Edits to an antibody Fv against a Planctomycetia metallopeptidase

The target is a metallopeptidase from Planctomycetia, possibly one domain of it: MMILHELAHAYHDQVFGFEHPRIKAAYNRVAAEGIYDSVQRNNGKMERAYGMNNHKEYFAESSEAFFGTNDFYPFDHEQLKRHDPRMDRLLGELWRTAEP

The starting Fv, numbered sequentially along each chain: VH: EVQLQESGAELVRPGTSVKMSCKAAGYTFTDYFMGWVKQRPGHGLEWIGDIDPADGYPNYNEKFKGKATLTADTSSSTAYMQLSSLTSEDSALYYCARRKRGTHRHFEYWGQGTLVTVSA VL: DIVMTQSPASLSASVGETVTITCRASENIFVGATWYQQKQGKSPQLLVYNSDNLAEGVPSRFSGSGSGTQFSLKINSLQPEDFGSYYCQHIFSIELTFGTGTKLEIK

This is the structural model for those sequences.
């Protein structure tokens, strides 16, 4: 998943730019709502999700759940759909529409 | 002290709309979410939704999408809920309740409730 | 949708008894349950948050416990003022679902 995480950062930067307004708005919304303030890590402990460090980490961590397995809840795509359906839909758009 | 003062009881006809209010006092209105909860006799509590007054962004229980509309007026520190296309199933006591941002998202303070009675 | 199911739906007990109310989540809610008390004719009041933390001013005869999908509220040595309805709630997702409720009546 480290390769997917770094690929997501590169995709974010190169295709949209790190300041993409919809990604920043999505980050700010979930930070205000607090749905990531205490989630389960893959070691079983409850922690603040790493994706709450900034909007870039939010995009990368959510992309890991969307395509594979993340190390913080939501760990996979089905959990992402239930936990953060707005980001799930946004990722579907962003990853689908990023063709050259 | 935190106070949530809800608008008075409503007696309304089926098919109409009603708009109720929740005036907040004793705290910074935009620092907390405002939730709305339905209680029918014998049916317990149902979460309708909440609103972030800082930017007016609402969240809804899927069951109440299209039924309830949540708004907030920061200049008057007042949250509003409108219910549309009223039926007898909408006859209930409706509470506003304040919740914190972040991890502890429970409702610490509640209004007194607005009774809505839908009658032909 | 996470469903919160309480049991029993109603319960009769005498002053001085110890009672336990349970709440079952349809899936793991991770953060713990919240509990409210609603006395007849009054607004709900917070009792317990994050499964086992008492809200300000709540007597120590109340205690909460549980994790995952199973949660309990225990009331030791019931007092006359404890009769009313009790609701659990999950606060993990955007939707903040209440339990089905438990009515506690004097025997």

All structures are computed, and each change in binding reflects how a prediction rates that variant's interface, not a measurement.

The first trial, VL F92M+S93G, gives a predicted gain. In CDR-L3, VL F92 lies against target Y73 and H83, and the methionine keeps only Y73. VL position 93 grazes the target as either serine or glycine, while VL F30 adds a contact with target V39. A more flexible loop may help the neighboring residues settle, but neither edit can be credited alone. Both enter the working design.

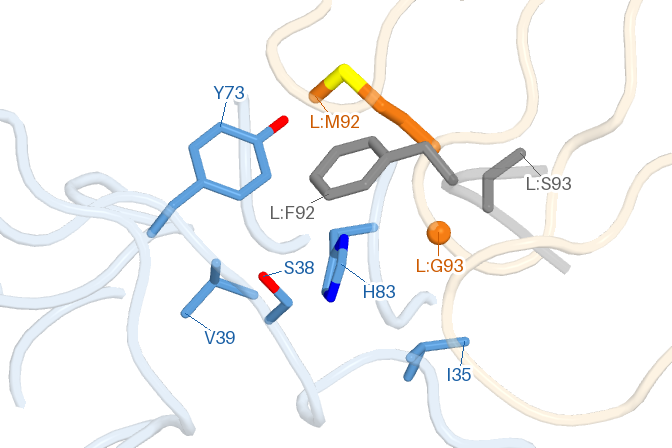
VL F92M+S93G beside target I35, Y73 and H83, with old side chains in gray, new ones in orange and target residues in blue. Throughout, dashed lines are the polar contacts of just the one model drawn; the text goes by what most predictions agree on, which may be fewer bonds.

With VH D52P, computed binding goes down. The CDR-H2 aspartate forms a salt bridge with target R29, whereas proline makes no lasting contact. The bridge from VH D55 to the same arginine also disappears, and a new hydrogen bond from the VH P58 backbone to target R86 apparently cannot replace the pair.

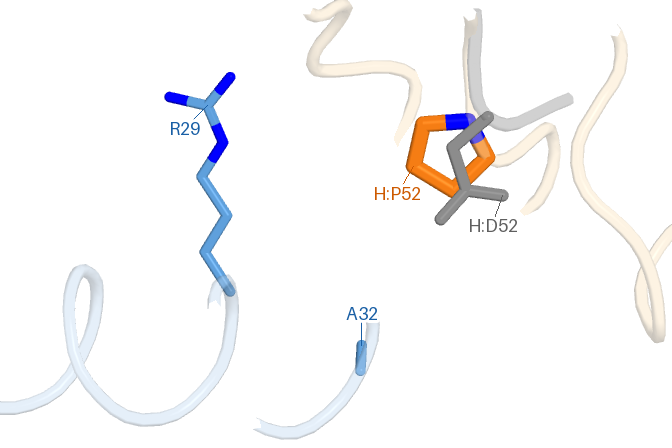
VH D52P near target R29 and A32.

VH Y57N is a poorer predicted binder than the working design. The CDR-H2 tyrosine rests on target R29 and R86 and hydrogen bonds to R86; asparagine retains only the R29 contact. Both salt bridges to R29 are lost, although the VH P58 backbone now bonds to it. The ring may help hold that arginine within reach of the aspartates.

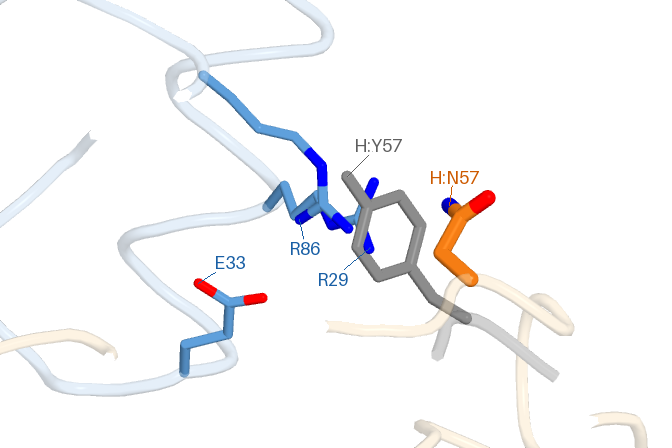
VH Y57N with target R29, E33 and R86.

The modelled interaction gets weaker with VH D52Y. The tyrosine touches target N28, R29 and A32 and hydrogen bonds to the N28 backbone, but gives up the salt bridge. The pose shifts, breaking the hydrogen bonds from VH Y57 to target R86 and from VH R101 to the target A32 backbone. Added bulk seems a poor substitute for charge here.

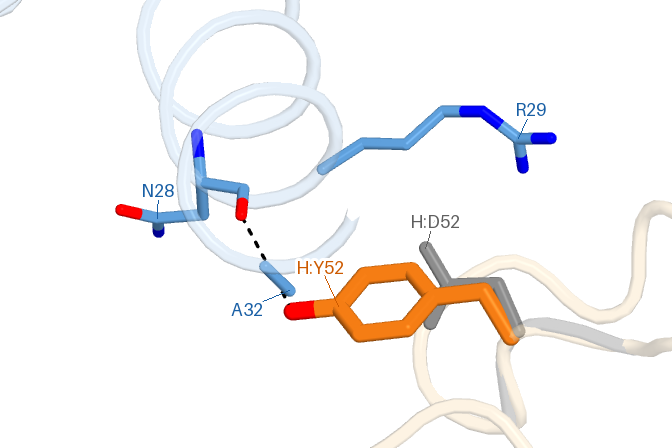
VH D52Y with target N28, R29 and A32, the old binder overlaid on the new pose.

VH F33E brings a large predicted loss. In the working design, this CDR-H1 phenylalanine sits against target E33. The variant cannot be placed reliably on the target, so its contacts are unknown, but a carboxylate facing that glutamate would plausibly trade packing for repulsion.

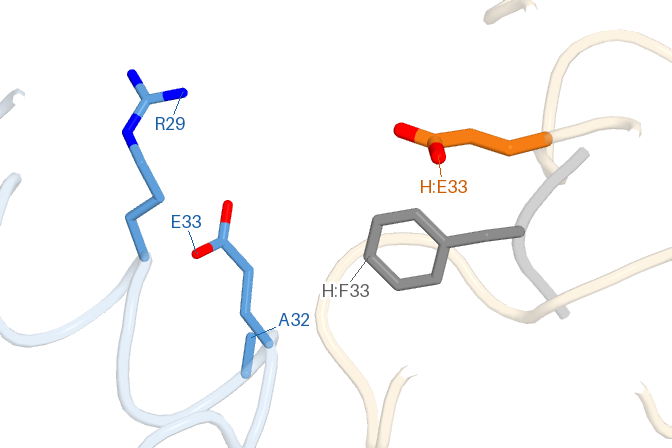
VH F33E near target R29, A32 and E33.

VH D55Y is inferior by the score. The aspartate's salt bridge to target R29 goes, and the tyrosine finds no stable partner. VH D52 also loses its bridge and VH Y57 its hydrogen bond to target R86, while the VH P58 backbone gains a bond to R29. The CDR-H2 contacts appear to depend on one another.

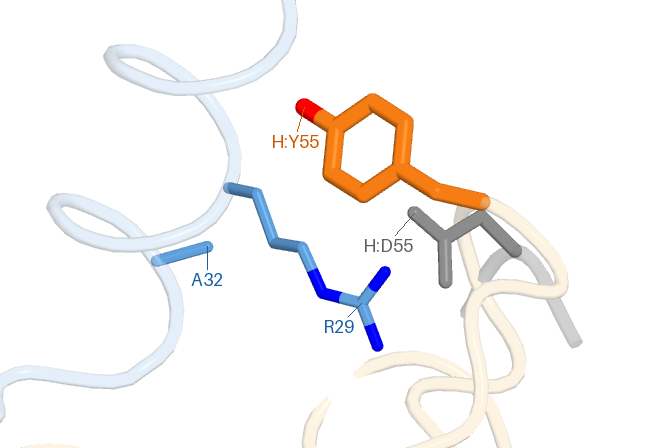
VH D55Y beside target R29 and A32.

Computed binding goes up with VL G32L. The CDR-L1 glycine has no persistent contact, while leucine reaches target M46, a suitable nonpolar partner. The heavy chain adjusts as well: VH F33 gains packing on target A32, and backbone hydrogen bonds form from VH G102 to target A32 and from VH T103 to target D37. Bonds from VH R101 to target A32 and from VH G102 to target E33 are lost. The benefit may come from both the hydrophobic contact and this rearrangement, and the edit joins the working design.

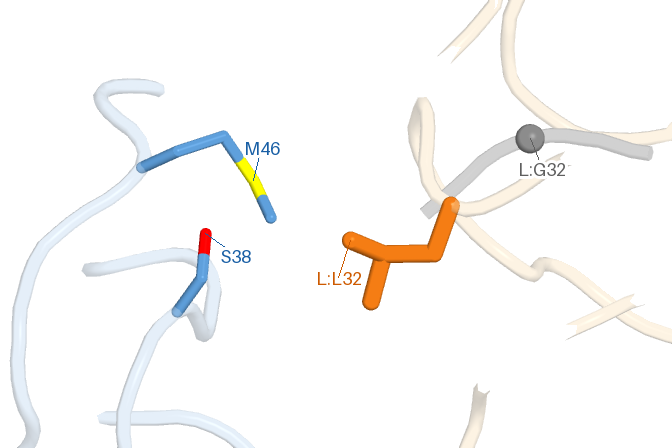
VL G32L with target S38 and M46.

VH R101F makes the modelled interaction much weaker. This CDR-H3 arginine only brushes target A32, and the variant yields no dependable pose. The contacts do not explain a loss of this size.

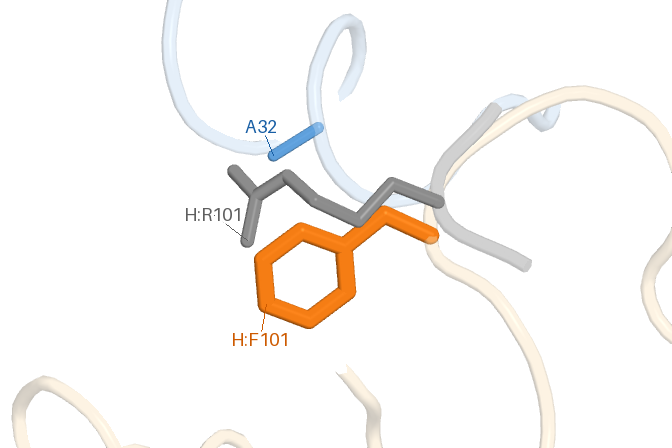
VH R101F next to target A32.

VH D52S + VL I94T is a far poorer predicted binder. Serine has only a marginal contact with target R29 in place of the salt bridge. In CDR-L3, the smaller, more polar threonine loses most of the isoleucine's packing against target E33 and I35. The hydrogen bond from VH Y57 to target R86 also goes. Either edit could contribute, and this trial does not separate them.

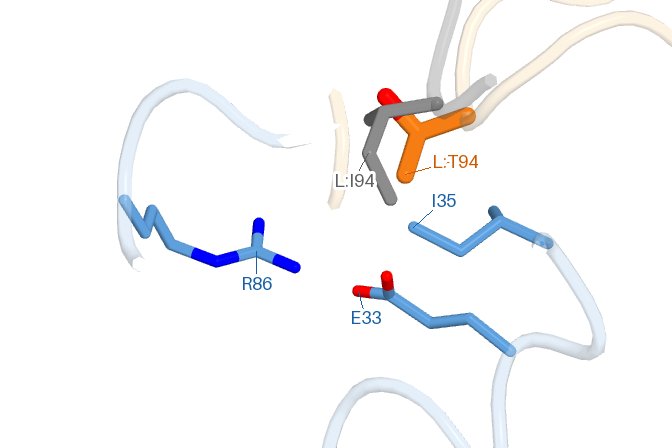
VL I94T with target E33, I35 and R86.

VL L32Y produces a predicted loss. Tyrosine still contacts target M46 and adds a hydrogen bond to the target S38 backbone. However, the three heavy-chain contacts with target A32 and D37 that arrived with leucine vanish, and VH R101 returns to its earlier bond. The larger ring may tilt the Fv enough to cost more elsewhere than it gains locally. Leucine stays.

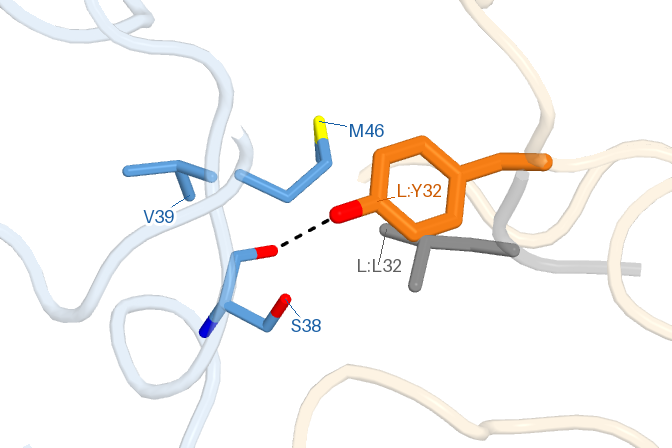
VL L32Y beside target S38, V39 and M46.

With VH F33L, computed binding falls sharply. Phenylalanine covers target A32 and E33, but leucine holds on to neither. CDR-H3 also loses hydrogen bonds to target A32, E33 and D37. Hydrophobicity alone seems insufficient, and the ring's reach and flat shape probably help seat the adjacent loop.

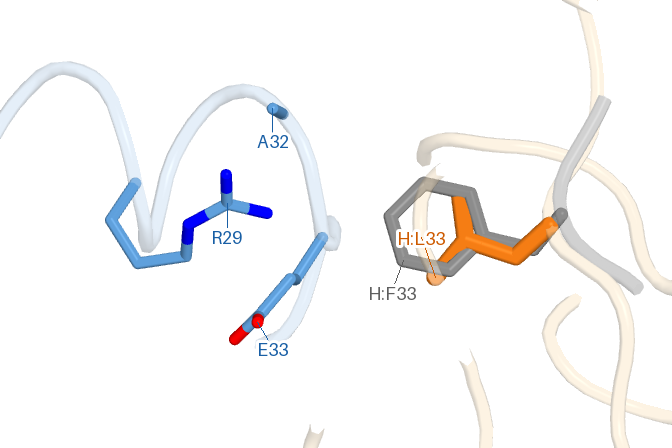
VH F33L with target R29, A32 and E33.

VH T103G is superior by the score. The CDR-H3 threonine hydrogen bonds to target D37 through both its backbone and its side chain, and glycine keeps just the backbone bond. No new contact accounts for the gain, though glycine may let the loop make that bond with less strain. The edit is carried forward.

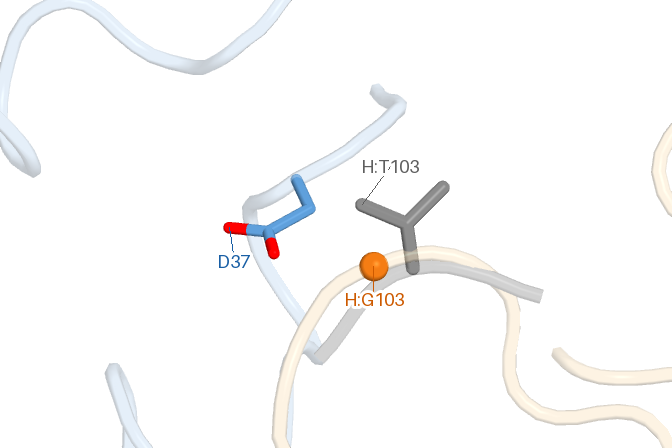
VH T103G next to target D37.

A large predicted loss follows VH D52R. The new arginine lies against target A32, and the position's salt bridge with target R29 is gone. VH R99 gains a bridge to target E33, but VH D50 also comes near that like-charged residue, and VL V31 and L32 leave target M46. Reversing the charge beside R29 appears to disturb both chains.

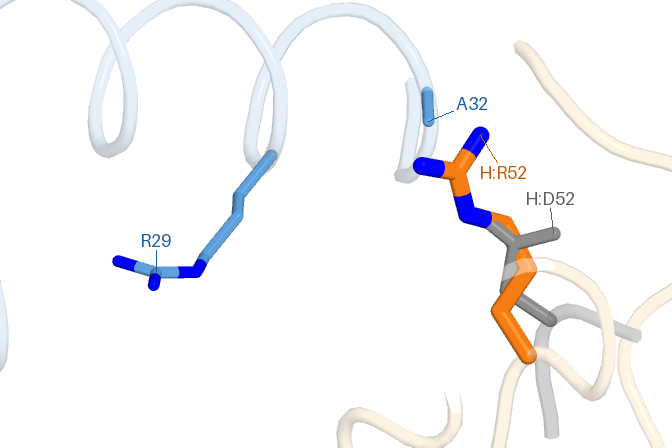
VH D52R near target R29 and A32.

VH N59I weakens the modelled interaction. The CDR-H2 asparagine hydrogen bonds to target E33, whereas isoleucine can only rest against it. VL I94 meanwhile loses its contact with target E33 and gains one with target P85. The glutamate is probably better served by a hydrogen bond donor.

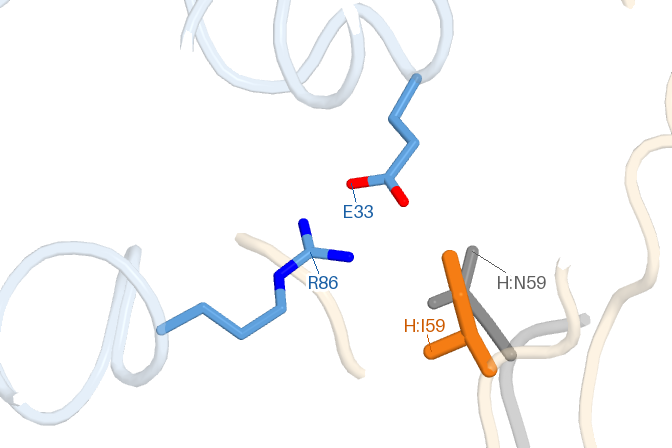
VH N59I with target E33 and R86.

VH D55Q lowers computed binding. The neutral glutamine bonds to the target N28 backbone instead of pairing with R29. As with tyrosine at this position, the VH D52 salt bridge and the VH Y57 hydrogen bond are lost too. New bonds from VH N59 to target R29 and R86 apparently do not make up for the missing charge.

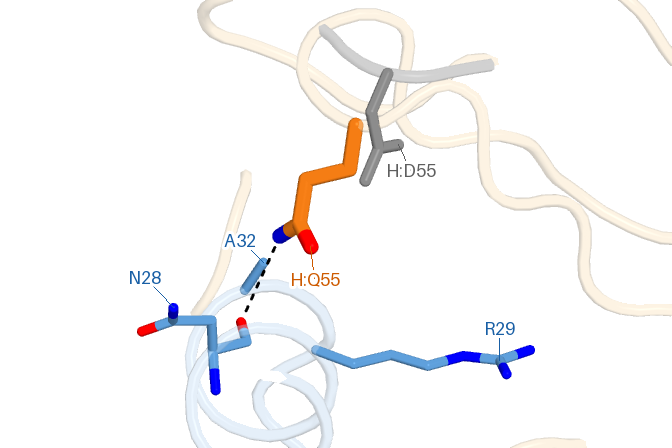
VH D55Q beside target N28, R29 and A32.

The best design overall carries VH T103G and VL G32L+F92M+S93G. It is a far better predicted binder than the starting Fv, with moderate confidence in its modelled interface.

Its sequence is: VH: EVQLQESGAELVRPGTSVKMSCKAAGYTFTDYFMGWVKQRPGHGLEWIGDIDPADGYPNYNEKFKGKATLTADTSSSTAYMQLSSLTSEDSALYYCARRKRGGHRHFEYWGQGTLVTVSA VL: DIVMTQSPASLSASVGETVTITCRASENIFVLATWYQQKQGKSPQLLVYNSDNLAEGVPSRFSGSGSGTQFSLKINSLQPEDFGSYYCQHIMGIELTFGTGTKLEIK

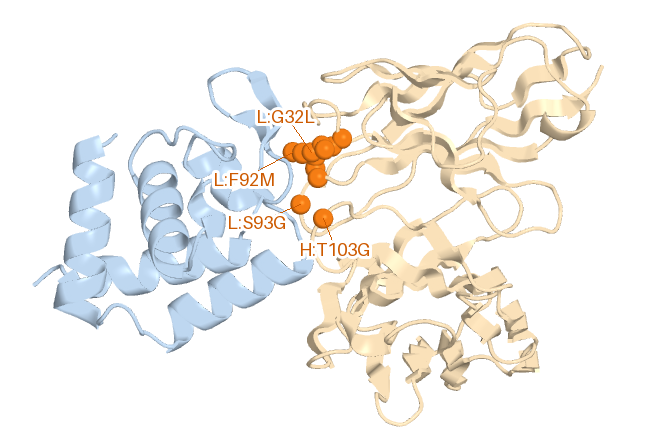
The final complex, with the target in pale blue, the binder in pale orange and the side chains that differ from the start as orange spheres.

Against this target, the predictions favor aspartates at both VH 52 and VH 55 to pair with target R29, a tyrosine at VH 57 to span target R29 and R86, and a hydrogen bond donor at VH 59 for target E33. They favor phenylalanine at VH 33 over target A32 and E33. In CDR-H3, they favor keeping VH R101, for reasons the contacts leave unclear, and glycine at VH 103, with the loop's backbone bonding to target A32 and D37.

On the light chain, the favored contacts are mostly nonpolar: VL F30, V31 and L32 around target M46, VL M92 (tested only together with VL G93) on target Y73, and VL I94 on target E33 and I35. The salt bridge from VL E27 to target R82 persists but is untested. The predictions argue against neutral or positive replacements for the acids facing target R29, against removing the rings at VH 33 and VH 57, and against larger side chains that win a local hydrogen bond at the expense of contacts elsewhere.